The target was the PDZ domain of the probable periplasmic serine endoprotease DegP-like from Hahella chejuensis.

Target sequence: LKDTGAVKRGWLGVLIQEVNKDLAESFNLNKPRGALVAQVMKGSPADKAGLQPGDVIVSYNGNEIGLSSELPHLVGRTSPGQKASMKVVRRG

Starting minibinder: MWIVTVRGRSFEFETEEEADELVEEVFDDGLNLMVTEGDEMYVYVNPYEDEDYDEEEVEEILEDFERRYPPAP

Predicted complex (target, then binder):
Amino acid sequence: LKDTGAVKRGWLGVLIQEVNKDLAESFNLNKPRGALVAQVMKGSPADKAGLQPGDVIVSYNGNEIGLSSELPHLVGRTSPGQKASMKVVRRG
Amino acid sequence: MWIVTVRGRSFEFETEEEADELVEEVFDDGLNLMVTEGDEMYVYVNPYEDEDYDEEEVEEILEDFERRYPPAP
């Protein structure tokens, strides 16, 4: 939804998946939550920051991520000039 | 210990305040970075990657921090 040439929207460059019960247990999460990073697009903000496939984003700008679908909304609401901090869980 | 990773370089700090100083300088210049403290990871991104940043200015910032924060014992 970027048909207008003047509108800029926040973008991370990740392809995300839901975190089901089995994945939550694997990441030692107390319940199914967060956005699992399935792919990181090369050269994207996520790639430059060091996100990797298999990471789970559990918080965005202090907002806990319950359903993975919440992340695109939070990112899209980020104003130009506003930056994002995320808490990430990575299996060691 | 706080580890800040930016542009493939890692900086180690003893305190959060020291790490936050670097984070704020490079993040305001539009660079994306990661901060690790123990088992916790924090990722900082600019979701508007089209901003134009000066690589020479960033390098000067990183060099300044290396001079101000010598390697840990």
């Amino acid at each position: 939804l970027k048909d207008t040439g003047a509108v800029k929207r926040g973008w991370l460059g990740v392809l995300i998946q839901e975190v089901n019960k089995d994945l939550a247990e694997s990441f030692n999460l107390n319940k199914p939550r967060g956005a699992l990073v399935a792919q990181v697009m090369k050269g994207s903000p996520a790639d430059k920051a060091g996100l990797q496939p298999g990471d789970v984003i559990v918080s965005y700008n202090g907002n806990e991520i319950g359903l993975s679908s919440e992340l695109p909304h939070l990112v899209g609401r980020t104003s130009p000039g506003q930056k994002a901090s995320m808490k990430v869980v990575r299996r060691g | 210990m706080w580890i800040v990773t930016v542009r493939g370089r890692s900086f180690e700090f003893e305190t959060e305040e020291e790490a936050d100083e670097l984070v704020e300088e490079v993040f305001d210049d539009g660079l994306n970075l990661m901060v690790t403290e123990g088992d916790e990871m924090y990722v900082y991104v600019n979701p508007y990657e089209d901003e134009d940043y000066d690589e020479e200015e960033v390098e000067e910032i990183l060099e300044d921090f290396e001079r101000r924060y010598p390697p840990a014992p």

All structures and outcomes here were computed rather than measured.

The first mutant changed binder Leu33 to Val and Tyr48 to Asn. Leu33 grazed target Ala49, while Tyr48 lay against the target's Lys8–Gly10 and Thr78–Pro80 loops. Incorporating both was predicted to leave affinity about the same, and neither was kept. Asn48 only brushed target Gly81, but a new salt bridge from binder Glu40 to target Lys87 may have compensated.

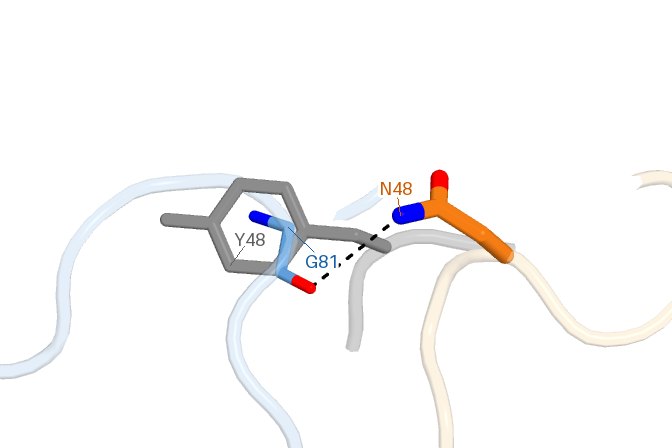
Tyr48 to Asn near target Gly81, overlaid on the new pose, with the old side chain gray, the new orange and the target blue. Dashes in these pictures mark polar contacts in a single prediction; the discussion ignores those that don't recur across predictions.

Binder Val45 to Phe came with Pro47 to Tyr. Val45 had touched target Leu12, Pro45 and Met86, and Pro47 had hydrogen-bonded to target Trp11 through the backbone. Predicted binding deteriorated versus the running best. Phe45 reached target Tyr60, and Tyr47 bonded to target Gln82 in place of Trp11, suggesting that the larger rings displaced the binder's loop.

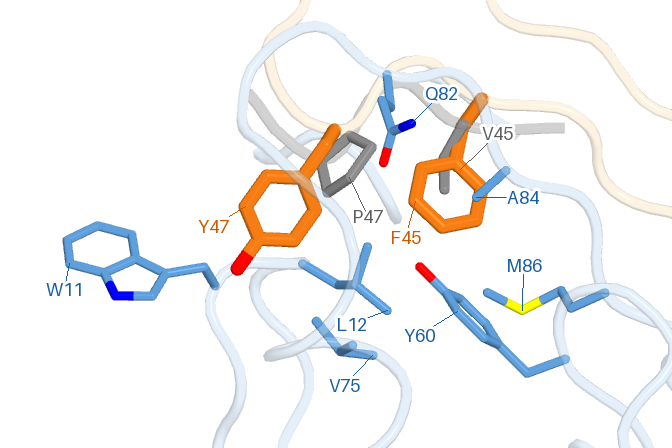
Val45 to Phe and Pro47 to Tyr near target Trp11, Tyr60 and Gln82.

Met41 to Ile and Val43 to Ala altered the binder strand paired with the target's Ala84–Val88 strand. Met41 had touched target Val88 and Arg90, and Val43 target Leu51, Met86 and Val88. With both adopted, the binder was predicted to bind more tightly and became the running best. The backbone pairing survived, and binder Glu40 gained a salt bridge to target Lys87. More compact side chains may have seated the strand better, though neither substitution was tested alone.

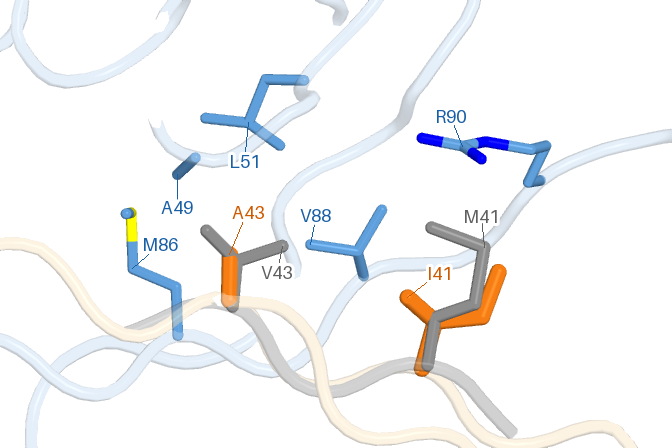
Met41 to Ile and Val43 to Ala near target Leu51, Met86 and Val88.

Binder Asn32 to Leu replaced a loop residue hydrogen-bonded to the backbone of target Pro45. With leucine, predicted binding weakened. It still rested against the target's helix, but a hydrocarbon side chain cannot supply that hydrogen bond, which probably explained the loss.

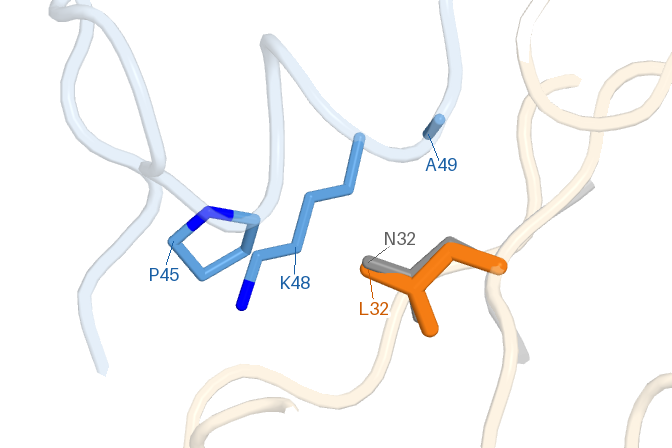
Asn32 to Leu near target Pro45, Lys48 and Ala49.

Binder Met34 to Glu changed a strand residue lying against target Gly50 and Leu51. This variant of the running best was modelled as about equally effective and was not kept. Glu34 formed a salt bridge with target Arg90, perhaps offset by losing Leu51 and approaching the target's negatively charged Asp55.

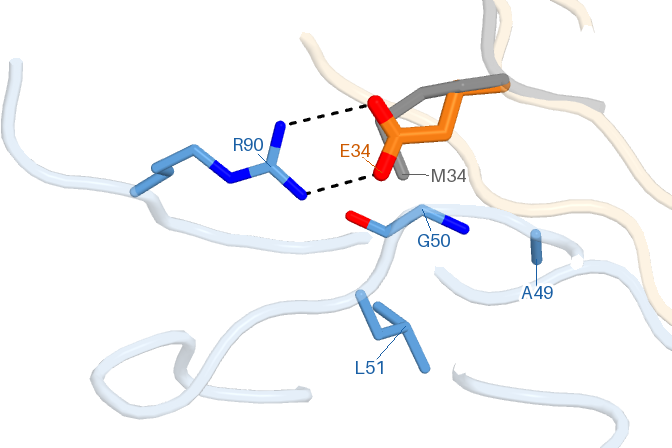
Met34 to Glu near target Gly50, Leu51 and Arg90.

Binder Leu33 to Gly and Met34 to Tyr altered neighbours facing target Ala49–Leu51. Their predicted affinity trailed that of the running best. Tyr34 kept contact with target Gly50 but lost Leu51. The ring may have fitted poorly, or glycine may have loosened the strand.

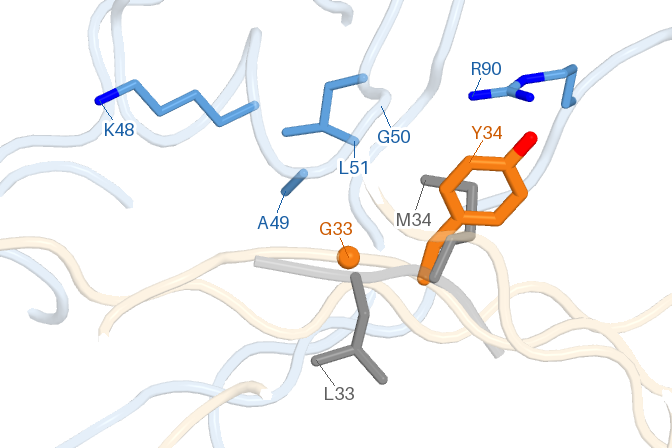
Leu33 to Gly and Met34 to Tyr near target Ala49, Gly50 and Leu51.

Binder Met34 to Asp revisited the contact with target Gly50 and Leu51. Incorporating it was predicted to reduce affinity sharply, and no reliable pose emerged. Being shorter than glutamate, aspartate may have sacrificed packing without reaching target Arg90.

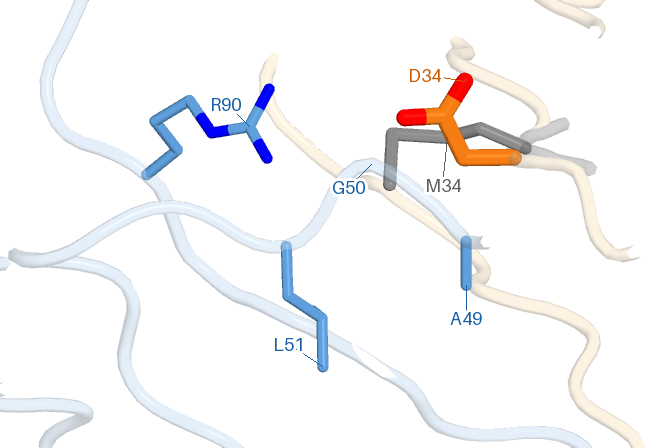
Met34 to Asp near target Gly50, Leu51 and Arg90.

Binder Ile41 to Trp and Ala43 to Met enlarged residues facing target Leu51, Met86, Val88 and Arg90. Computed binding deteriorated greatly versus the running best. The binder could not be placed with confidence, possibly because the added bulk obstructed strand pairing.

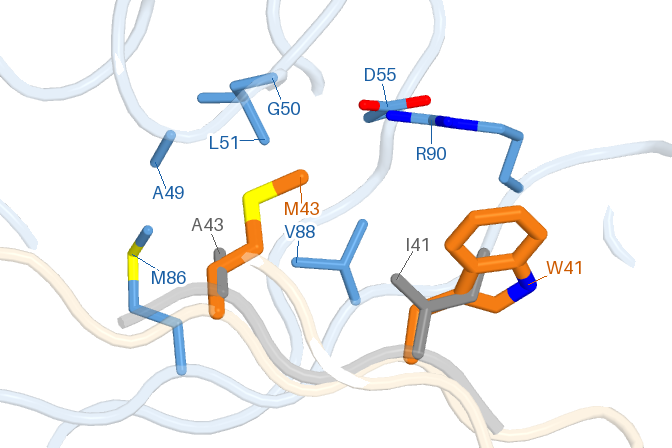
Ile41 to Trp and Ala43 to Met near target Leu51, Met86 and Val88.

Binder Leu33 to Ser changed a residue that only grazed target Ala49. Once it was adopted, the binder was expected to bind more tightly, making this the running best. Serine likewise hardly met the target, but in the binder's helix Glu24 gained a salt bridge to target Lys83 and Phe27 reached target Gly81. The benefit was probably indirect, through a small shift in seating.

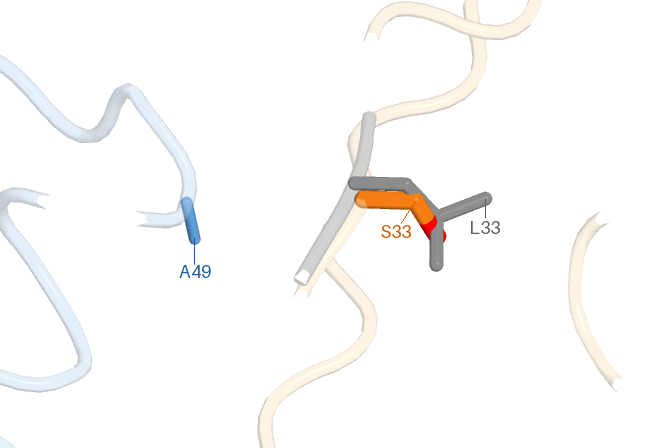
Leu33 to Ser beside target Ala49.

Binder Phe27 to Val came with Pro47 to Ser. Phe27 had touched target Gly81 and Lys83, and Pro47 target Gly10, Thr78 and Ala84. With this pair, predicted binding weakened greatly, leaving the pose uncertain. Lost aromatic packing, a floppier loop or both could have been responsible.

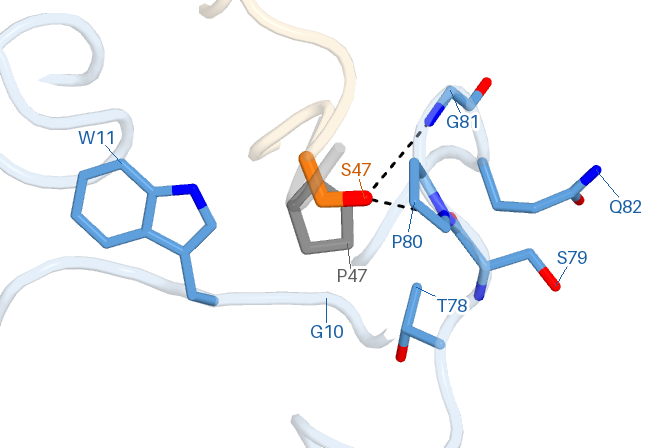
Pro47 to Ser near target Gly10, Trp11 and Thr78.

Binder Asn32 to Val and Ala43 to Arg replaced the hydrogen-bond partner of target Pro45 and the small residue against target Met86. This mutant was modelled as a far weaker binder, without a dependable pose. Valine could not make asparagine's hydrogen bond, and arginine probably suited the hydrophobic patch poorly.

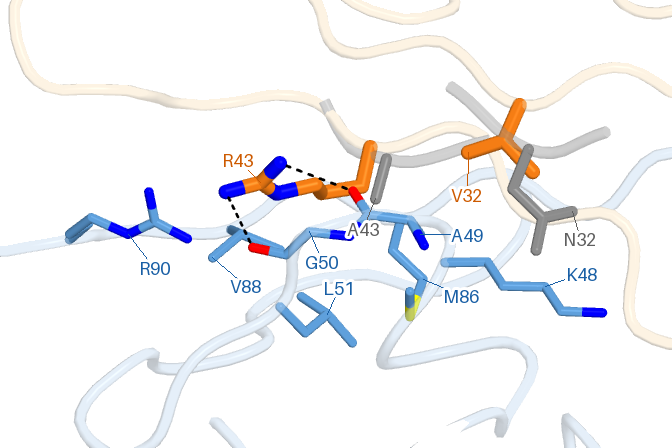
Asn32 to Val and Ala43 to Arg near target Ala49, Leu51 and Met86.

Binder Tyr42 to Ile removed a ring lying against target Lys87. The predicted affinity fell far below that of the running best. Ile42 only skimmed target Met86 and Lys87, suggesting that the broad ring had covered lysine's long side chain as a short, branched residue could not.

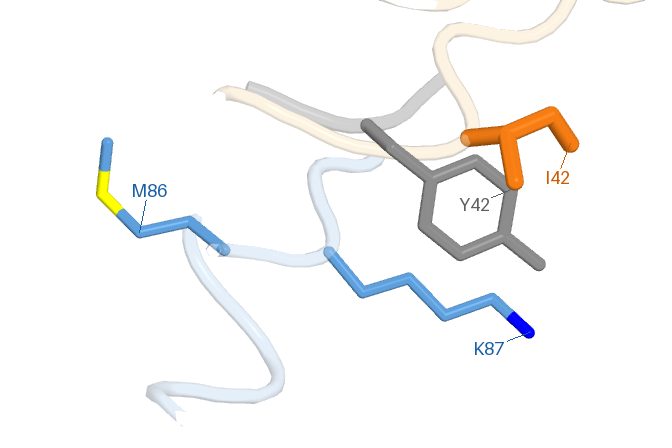
Tyr42 to Ile near target Met86 and Lys87.

Glu49 to Leu and Pro70 to Val changed binder loop residues. Glu49 had touched target Pro45 and formed a salt bridge with target Lys48, while Pro70 had no lasting contact. Incorporating both was predicted to boost affinity, and the mutant became the running best. Leu49 merely brushed Lys48 and Val70 made no steady contact, so the contacts did not explain the gain.

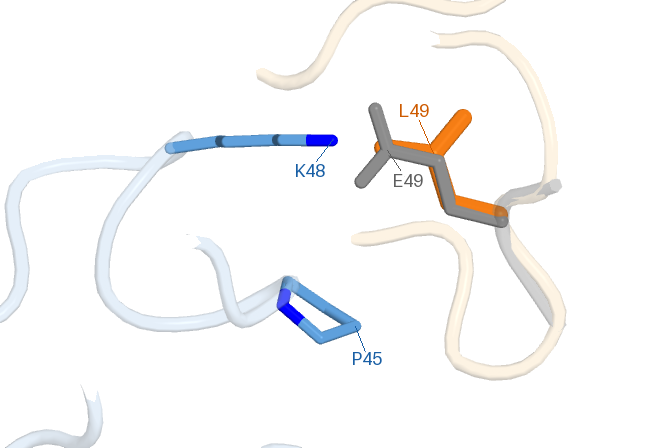
Glu49 to Leu near target Pro45 and Lys48.

Binder Tyr42 to Met and Pro47 to Gly replaced the ring on target Lys87 and the proline by target Gly10 and Trp11. Predicted binding deteriorated steeply versus the running best, with no trustworthy pose. Losing the ring might have sufficed, and glycine may also have slackened the loop.

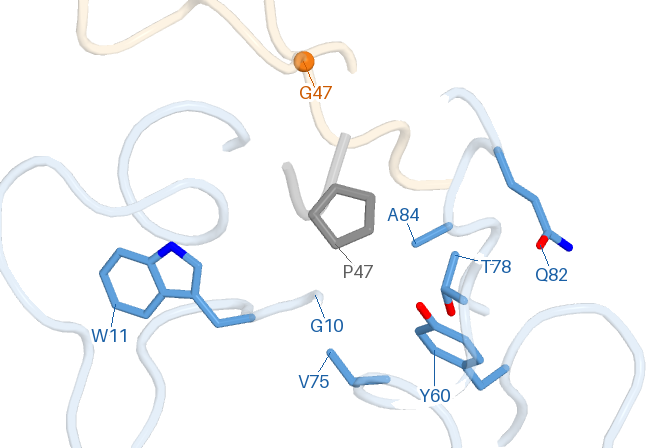
Pro47 to Gly, overlaid on the earlier pose, near target Gly10, Trp11 and Thr78.

Binder Glu40 to Gly and Pro47 to Ile changed the salt-bridge partner of target Lys87 and the backbone partner of target Trp11. Carrying both, the binder was predicted to bind much more loosely. The salt bridge vanished, Ile47 bonded to target Ala84 instead, and binder Tyr48 lost its hydrogen bond to target Gly10, suggesting that the loop had slipped.

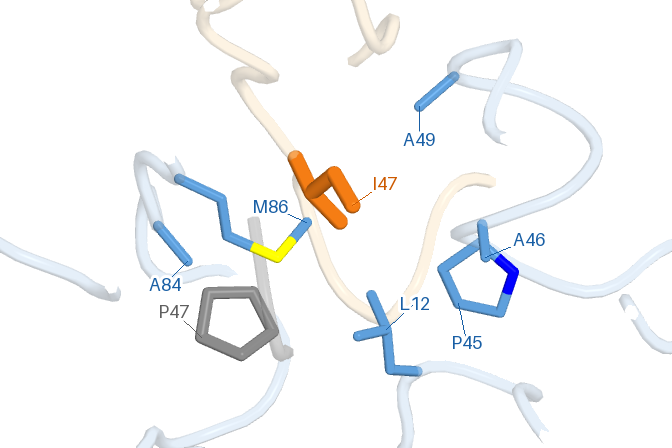
Pro47 to Ile, overlaid on the new pose, near target Leu12, Ala84 and Met86.

Binder Tyr48 to Gln replaced the residue hydrogen-bonded to the backbones of target Gly10 and Thr78. With glutamine, predicted binding weakened. Gln48 held target Thr78 and Pro80 but lost the Lys8–Gly10 loop. Spanning both loops probably helped, although the earlier mutant with Asn48 and Val33 suggested that the loss could be offset.

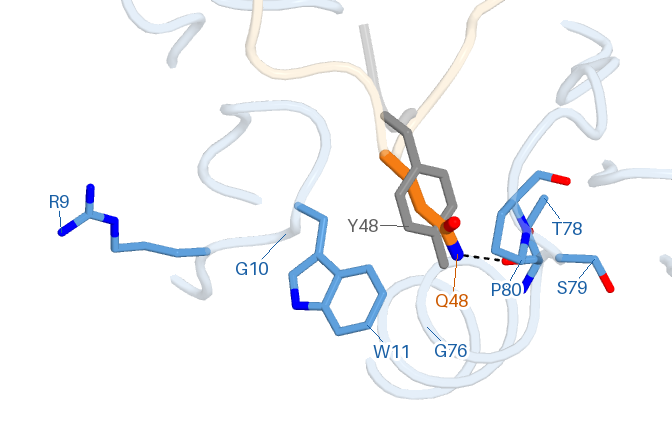
Tyr48 to Gln near target Gly10, Thr78 and Pro80.

Binder Tyr44 to His changed a strand residue resting on target Lys83 and Ser85. The variant was predicted to be about as effective as the running best and was not kept. His44 still touched Lys83 and hydrogen-bonded to Ser85, apparently an even trade.

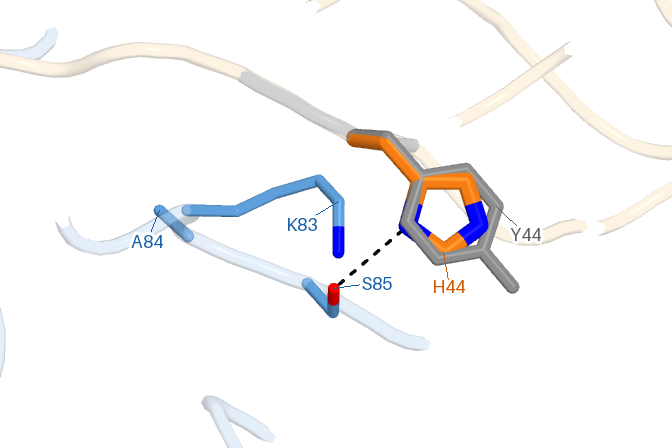
Tyr44 to His near target Lys83, Ala84 and Ser85.

Binder Phe27 to Leu came with Asn46 to Asp. Phe27 had covered target Gly81 and Lys83, while Asn46 grazed target Pro45. The computed affinity trailed that of the running best. Both new residues touched Lys83, but the Gly81 contact and binder Glu24's salt bridge disappeared. Leucine may have been too small, or aspartate may have drawn the lysine away.

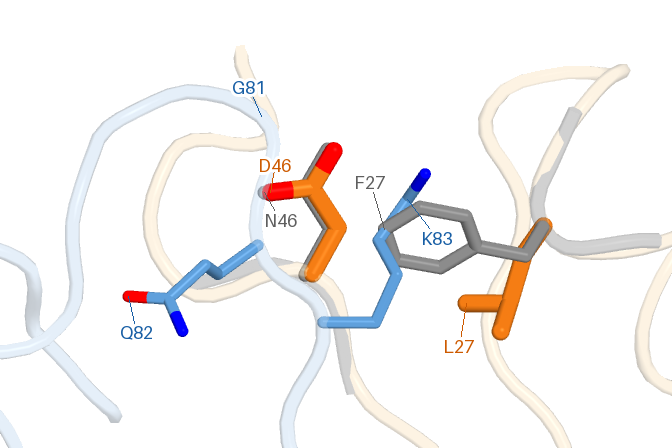
Phe27 to Leu and Asn46 to Asp near target Gly81, Gln82 and Lys83.

The best design overall carried Leu33 to Ser, Met41 to Ile, Val43 to Ala, Glu49 to Leu and Pro70 to Val. It was predicted to bind far better than the start, with moderate confidence in its interface.

Final sequence: MWIVTVRGRSFEFETEEEADELVEEVFDDGLNSMVTEGDEIYAYVNPYLDEDYDEEEVEEILEDFERRYVPAP

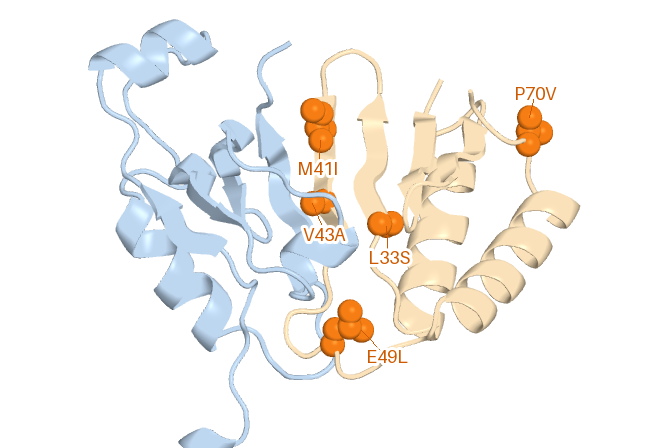
The final complex, with the target pale blue, the binder pale orange and the substituted side chains as orange spheres.

The predictions favored a binder whose residues 41 to 45 paired with the target's Ala84–Val88 strand. One face suited compact hydrophobic residues, Ile41, Ala43 and Val45, against target Val88, Met86 and Leu12. The other suited acidic Glu40 and aromatic Tyr42 at target Lys87, with tyrosine or histidine at binder position 44.

Around that strand, they favored binder Pro47 and Tyr48 against the target's loops, Glu24 and Phe27 at target Lys83, and Asn32 as a hydrogen-bond donor to target Pro45. Small, polar serine did best at binder position 33, and position 34 accepted the long, flexible methionine or glutamate. The clearest things to avoid in the binder were Asp34 and Ile42, followed by Leu32 and Gln48. Added bulk at positions 41, 43 or 45 and replacement of Phe27, Glu40 or Pro47 were also disfavored, though only paired substitutions supported those warnings.